A minibinder against a DNA primase from Embleya

The surface this binder covers is a largely helical patch, with adjoining loops, on a DNA primase from Embleya. Greasy and charged side chains lie close together there. The sequence shown may be a single domain of the enzyme, and the binder is 64 residues long. All structures and binding outcomes here are computed estimates, and none has been checked by experiment.

Target: MTAEHAEWGDEPLLAMPPLKIRALREAVAVLSPTYLPEFQQEEDEALDWVAENLQPNAVRLFLRKWAVFVAIERRPALARRLRELERVVARSHDPEEIREAGTEIGRLRAEAHREIAGE

Starting binder: SDIKLEELDLPPKVSMELDQAIKESKTKKDLVKAIRRIAKENGLSDEKVAEILIAAIRKWKKKQ

Modelled complex:
Amino acid sequence: MTAEHAEWGDEPLLAMPPLKIRALREAVAVLSPTYLPEFQQEEDEALDWVAENLQPNAVRLFLRKWAVFVAIERRPALARRLRELERVVARSHDPEEIREAGTEIGRLRAEAHREIAGE
Amino acid sequence: SDIKLEELDLPPKVSMELDQAIKESKTKKDLVKAIRRIAKENGLSDEKVAEILIAAIRKWKKKQ
């Protein structure tokens, strides 16, 4: 149990919010306010999708995406590491370095998904 | 399956506002905006909003 907490690196700045639009927006406003326009745009797109397809799925996917974002961003060292790995994938000329960074990105995001599923 | 607006057990005030929005909206986009405003003003949950969108748009399309 405790060994898995060491893999996340740091203490979270706030508790993981419930999977609700208002709670996630409030968390984004505190953690990463420059992302609020993207949050709003994607919320609008999800509701437009529901209106066009008459299916609720886009809202569920929108909530899960932003929950993963908050799960990572609430841990500053983890968020910084993820961004560094993303820069490696985008800019490295070494195929092995790119593969290793991509694998670690996948691992970090999978951990975030497990956290929101367990909460 | 077909979720009907009348089956959502909405407060009478909300039902009346939704019926008015269905009557007044000329486009789907205008209807969606009205529904989102009504939901925000009445504190409706995210799940309820999705159900209302689906049911109200279907009802609106039948009136077109």

Each trial edits the binder and is compared with the parent, meaning the best design so far. The first parent is the starting binder, which the modelling cannot place reliably on the target.

1. I57F puts an aromatic ring in place of Ile57, in the binder's third helix, which has no dependable contacts yet. What outcome for binding would you anticipate? Prediction: a decline. The variant's position is also uncertain, so contacts cannot explain the loss, and the parent stays.

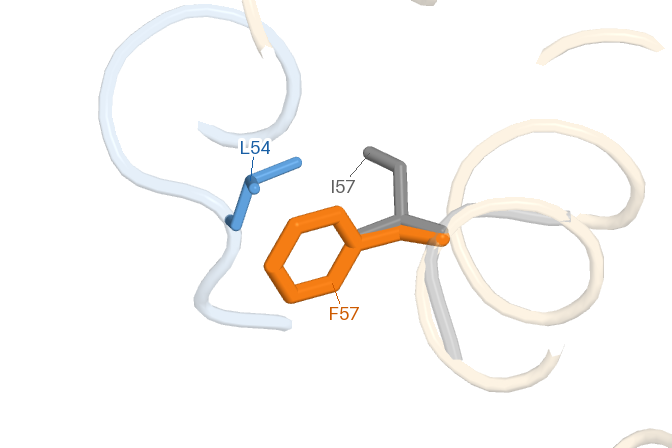
I57F near target Leu54, with the old binder laid onto the new pose; in the close-ups the old side chain is gray, the new one orange and the target's residues blue. Only one of the repeated predictions is pictured each time, with dashes for its possible hydrogen bonds; a bond that most other predictions lack is treated as absent in the text.

2. I57Y gives the same binder isoleucine, still without known partners, a ring bearing a hydroxyl. Would you keep this variant or drop it? Prediction: drop it; binding suffers. No reliable pose emerges. Since both aromatics fare worse, this position may have little room for bulk.

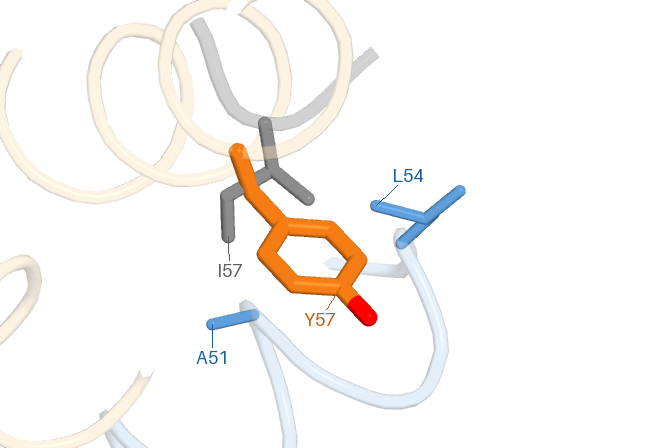
I57Y with target Ala51 and Leu54.

3. K28H swaps Lys28, in the binder's second helix and with no established contacts, for a shorter, mostly neutral histidine. How would you characterise the impact on the bound state? Prediction: it is essentially unaltered. The binder's placement remains unresolved, so this says little about the position, and the edit is not carried forward.

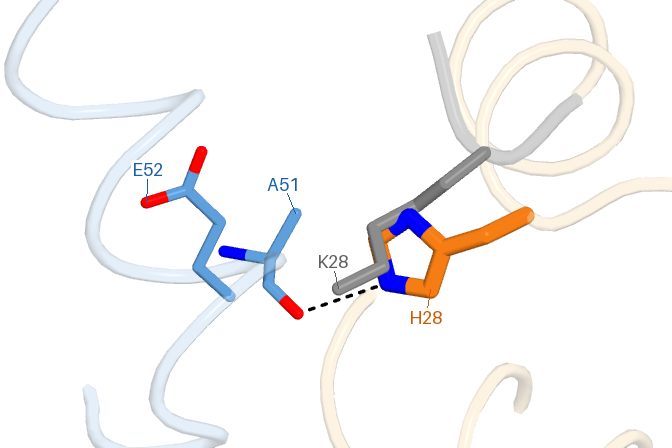
K28H with target Ala51 and Glu52.

4. A50R replaces the small Ala50 of the binder's third helix, whose partners are unknown so far, with a long, positive side chain. Is the binder expected to bind better? Prediction: no, worse. There is still no trustworthy pose, though size or charge could be the difficulty. Alanine stays.

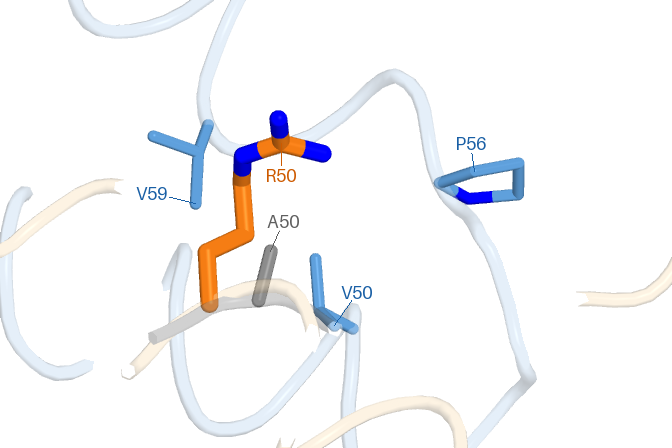
A50R with target Val50, Pro56 and Val59.

5. K28R keeps the charge at binder Lys28, while L53G strips the side chain from Leu53 in the third helix. Neither old residue has defined contacts. Is the pair an improvement or a regression over the parent? Prediction: a regression. The variant finds no settled position and is dropped. Glycine removes greasy surface and tends to loosen helices, but the effects of these edits cannot be separated.

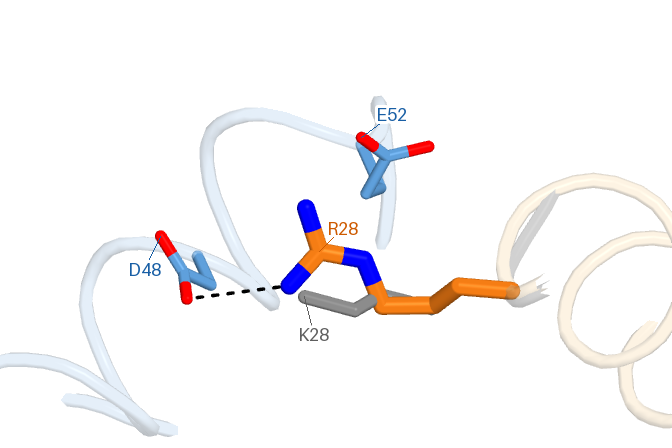
K28R with target Asp48 and Glu52, the old binder laid onto the new pose.

6. K40Q removes the charge from Lys40, in the binder's second helix, while keeping it polar. The lysine has no known partner. What would you expect for binding? Prediction: essentially no change. The pose remains in doubt, leaving no contacts to interpret, and the parent is retained.

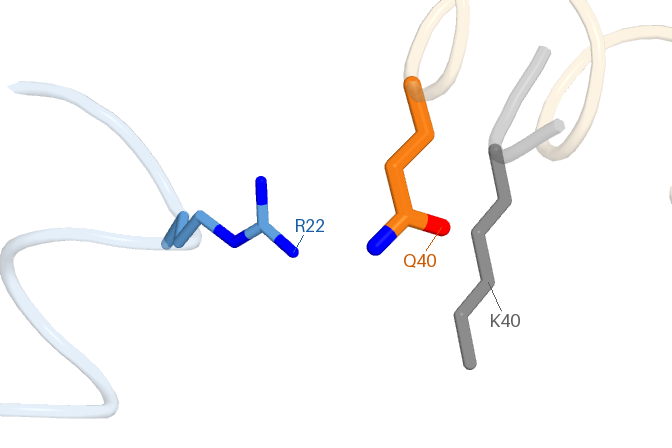
K40Q with target Arg22.

7. G43E adds an acid at Gly43, in the binder loop between the second and third helices, and R58K exchanges Arg58 in the third helix for lysine. Neither old residue has reliable contacts. Is this variant one to keep or to drop? Prediction: keep it; binding improves. The binder now takes a well-defined position, with its Lys58 resting against target Leu54 and its Glu43 making no lasting contact. Lysine's hydrocarbon stem may suit the leucine, but neither edit is tested alone, so the credit is unassigned. Both enter the new parent.

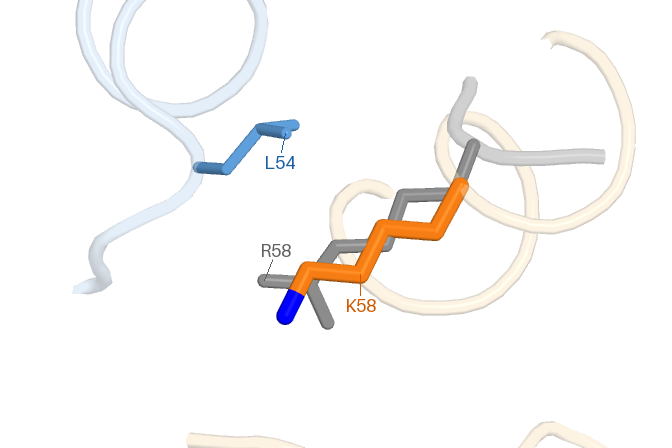
R58K with target Leu54.

8. K28E reverses the charge of binder Lys28, which in this parent forms a salt bridge with target Glu52. I54L changes the branching of binder Ile54, a third-helix residue nestled against target Val50, Leu54, Gln55 and Pro56. How does the pair affect the bound state? Prediction: it is greatly destabilised. The defined pose is lost, and the parent stands. Repulsion from target Glu52 and a poorer fit for leucine are both plausible, and either could be responsible.

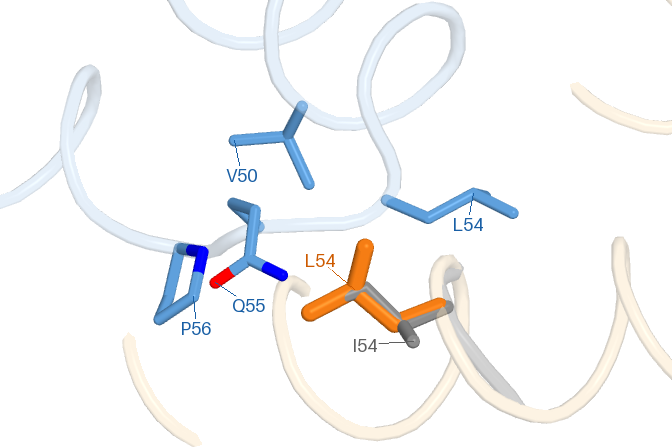
I54L with target Val50, Leu54, Gln55 and Pro56, the variant laid onto the earlier design's pose.

9. A50E puts an acid at binder Ala50, which only grazes target Val50 and Pro56. Does the modelled binder hold the target better? Prediction: no, far worse. It can no longer be placed with confidence, and the edit is discarded. Taken with the arginine result, this suggests that a long, charged side chain is a poor match for these nonpolar neighbours.

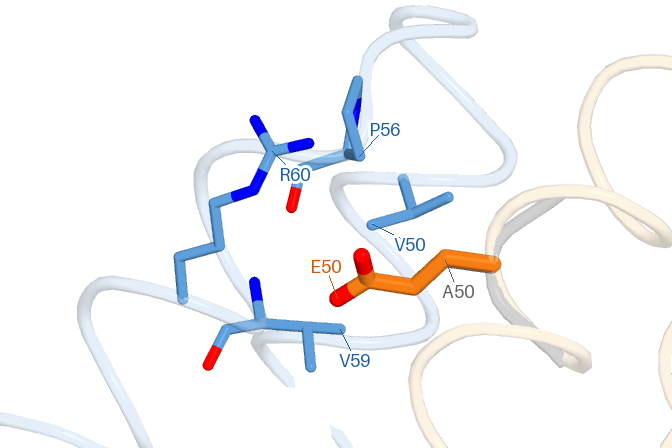
A50E with target Val50, Pro56, Val59 and Arg60, the variant laid onto the earlier design's pose.

10. I54Y, made alone, puts a large ring where binder Ile54 meets target Val50, Leu54, Gln55 and Pro56. Does it improve on the parent or regress? Prediction: a large regression. The pose becomes unreliable, perhaps because this site fits isoleucine's shape too closely to accept tyrosine. Isoleucine stays.

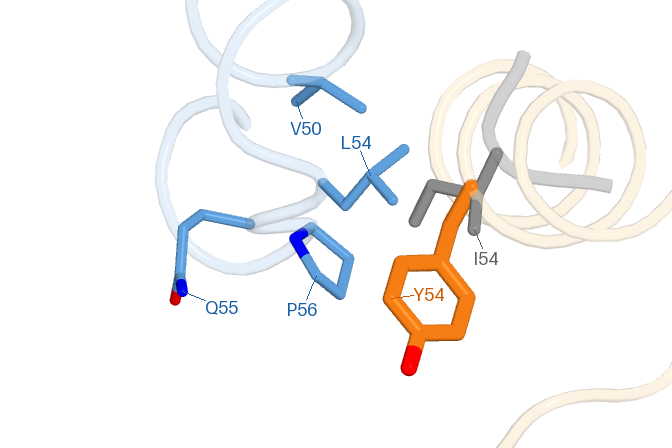
I54Y with target Val50, Leu54, Gln55 and Pro56.

11. R36K shortens Arg36, in the binder's second helix, which forms a salt bridge with target Asp44 and leans on target Leu47. L53R puts a charge at binder Leu53, which lies against target Val50. What outcome would you anticipate from the pair? Prediction: a steep decline in binding. No dependable pose survives, and the parent is unchanged. Burying arginine against valine could be costly, although this trial alone cannot assign the blame.

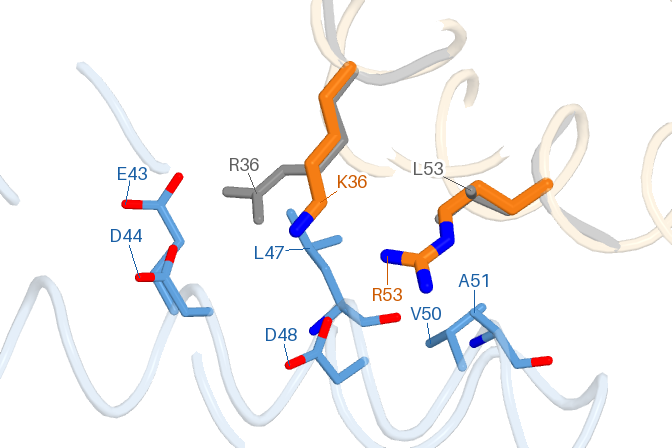
R36K and L53R with target Asp44, Leu47, Asp48 and Val50 among the residues drawn, the variant laid onto the earlier design's pose.

12. K61N puts a short, neutral amide at Lys61, late in the binder's third helix, where the lysine just brushes target Leu54. Would you keep it or drop it? Prediction: drop it; binding suffers. The binder's placement turns uncertain, which so light a contact hardly explains. Asparagine's weaker preference for helices may contribute.

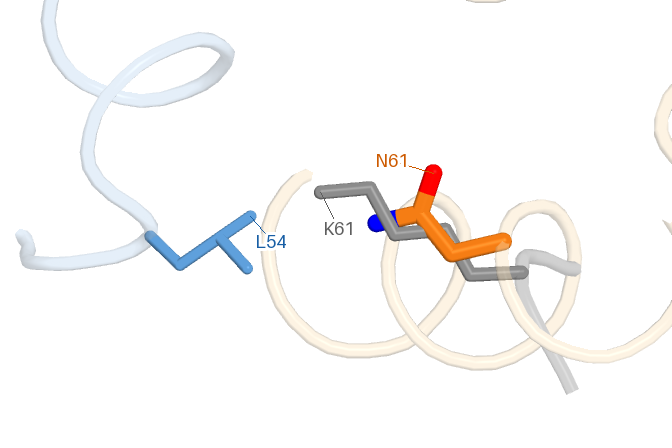
K61N with target Leu54.

13. R36W trades binder Arg36, which pairs with target Asp44 and touches target Leu47, for a bulky, uncharged ring system. How would you characterise the effect on the bound state? Prediction: it is strongly destabilised. The variant has no clear pose and is set aside. Tryptophan cannot form a salt bridge, so the loss suggests that positive charge matters more here than added greasy surface.

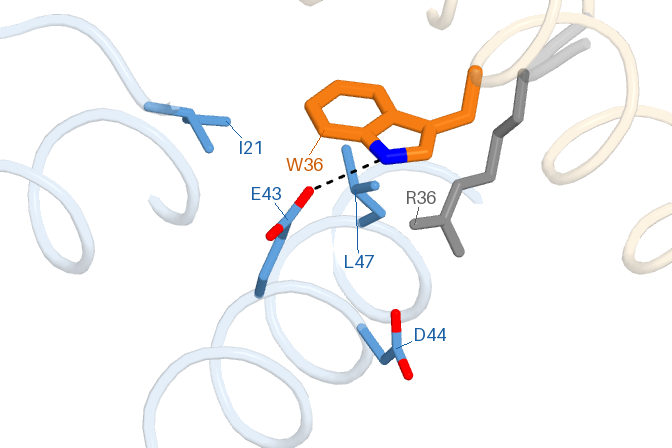
R36W with target Ile21, Glu43, Asp44 and Leu47.

14. R36K now comes alone, keeping a positive charge where binder Arg36 meets target Asp44 and Leu47. Is the binder predicted to bind better? Prediction: yes, better. Its Lys36 preserves those contacts and also forms a salt bridge with target Asp48, so lysine seems better placed among the acids. Elsewhere, binder Glu43 gains contact and a salt bridge with target Arg22, and binder Asp46 settles against target Lys20. This becomes the parent. The result also points to L53R as the damaging edit in trial 11.

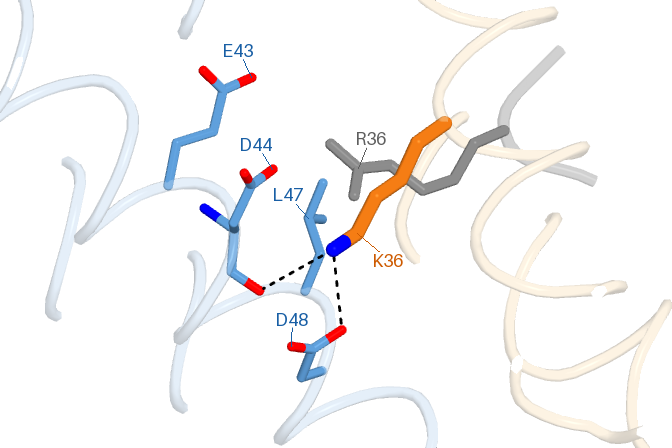
R36K with target Glu43, Asp44, Leu47 and Asp48.

15. I57V trims a carbon from binder Ile57, which sits against target Ala51 and Leu54. Is this an improvement or a regression over the parent? Prediction: an improvement. Valine keeps the same partners, while binder Asp46 loses its contact with target Leu63. The contacts do not explain the gain, but a tight space would fit both this result and the earlier aromatic ones. The edit is carried forward.

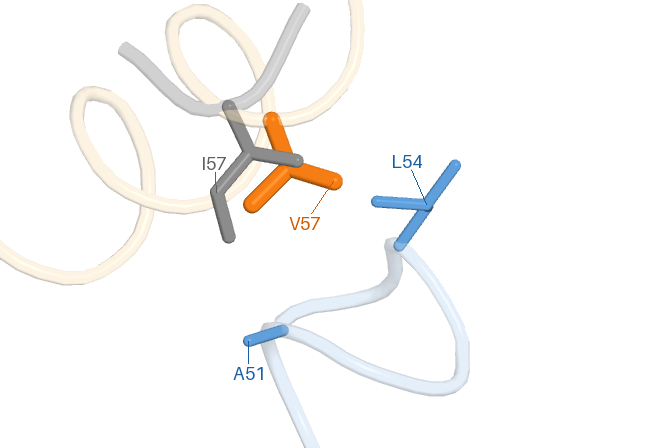
I57V with target Ala51 and Leu54.

16. A50G removes the methyl group of binder Ala50, which lightly touches target Val50 and Pro56. What would you anticipate for binding? Prediction: a large decline. Glycine retains only a faint contact with target Val50 and no longer reaches Pro56. Lost nonpolar surface and a more flexible helix are both possible reasons. The parent stays.

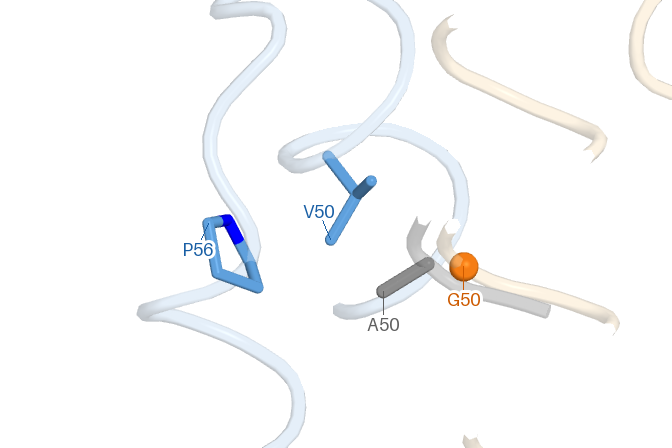
A50G with target Val50 and Pro56.

17. A50V enlarges binder Ala50, with its glancing contacts to target Val50 and Pro56, into a branched, nonpolar residue. Would you keep the variant or drop it? Prediction: keep it; binding improves. The valine sits firmly against target Pro56 and Val59. It probably fills space that alanine and glycine leave empty, without the length or charge of arginine and glutamate. The edit is retained.

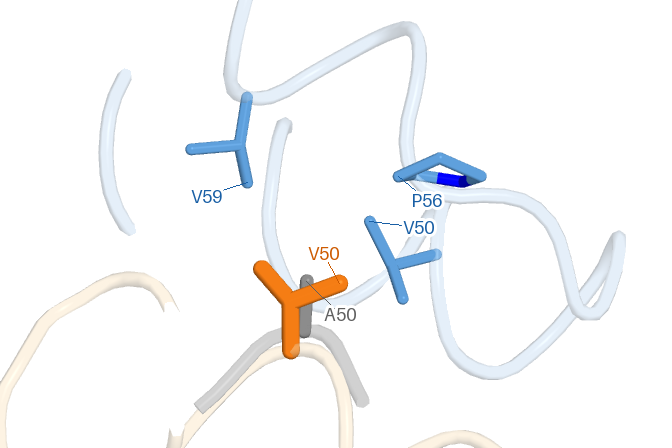
A50V with target Val50, Pro56 and Val59.

The best design overall carries R36K, G43E, A50V, I57V and R58K. It is predicted to bind far better than the starting binder, with a confidently modelled interface.

Final binder: SDIKLEELDLPPKVSMELDQAIKESKTKKDLVKAIKRIAKENELSDEKVVEILIAAVKKWKKKQ

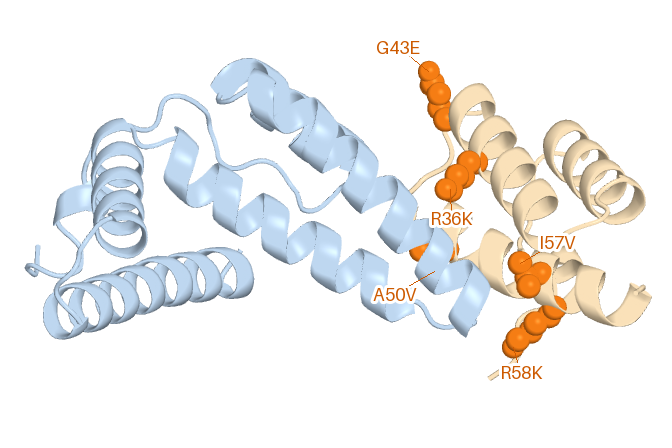
The whole final complex, with the target pale blue, the binder pale orange and the side chains that differ from the start as orange spheres.

For this target, the predictions favor a third helix that presents aliphatic side chains of closely matched size. Binder Val50 meets target Pro56 and Val59, and binder Leu53 covers target Leu47 and Val50. Binder Ile54 fits against target Val50, Leu54 and Gln55, while binder Val57 meets target Ala51 and Leu54. Binder Lys58 also lies along target Leu54.

Beside this greasy strip, they favor lysine at binder position 36, bridging target Asp44 and Asp48 while resting on Leu47. Binder Asp46 lies against target Lys20 and Ile21 and hydrogen bonds to the Ile21 backbone, though no trial tests it. Binder Glu43 arrives only together with Lys58, and its salt bridge is not among the final design's main contacts, so its value is uncertain.

Within the binder, the predictions argue against aromatics at positions 36, 54 and 57, glycine or long charged residues at 50, arginine at 53 and asparagine at 61. Glycine at 53, glutamate at 28 and leucine at 54 are suspect, but each appears only alongside another edit.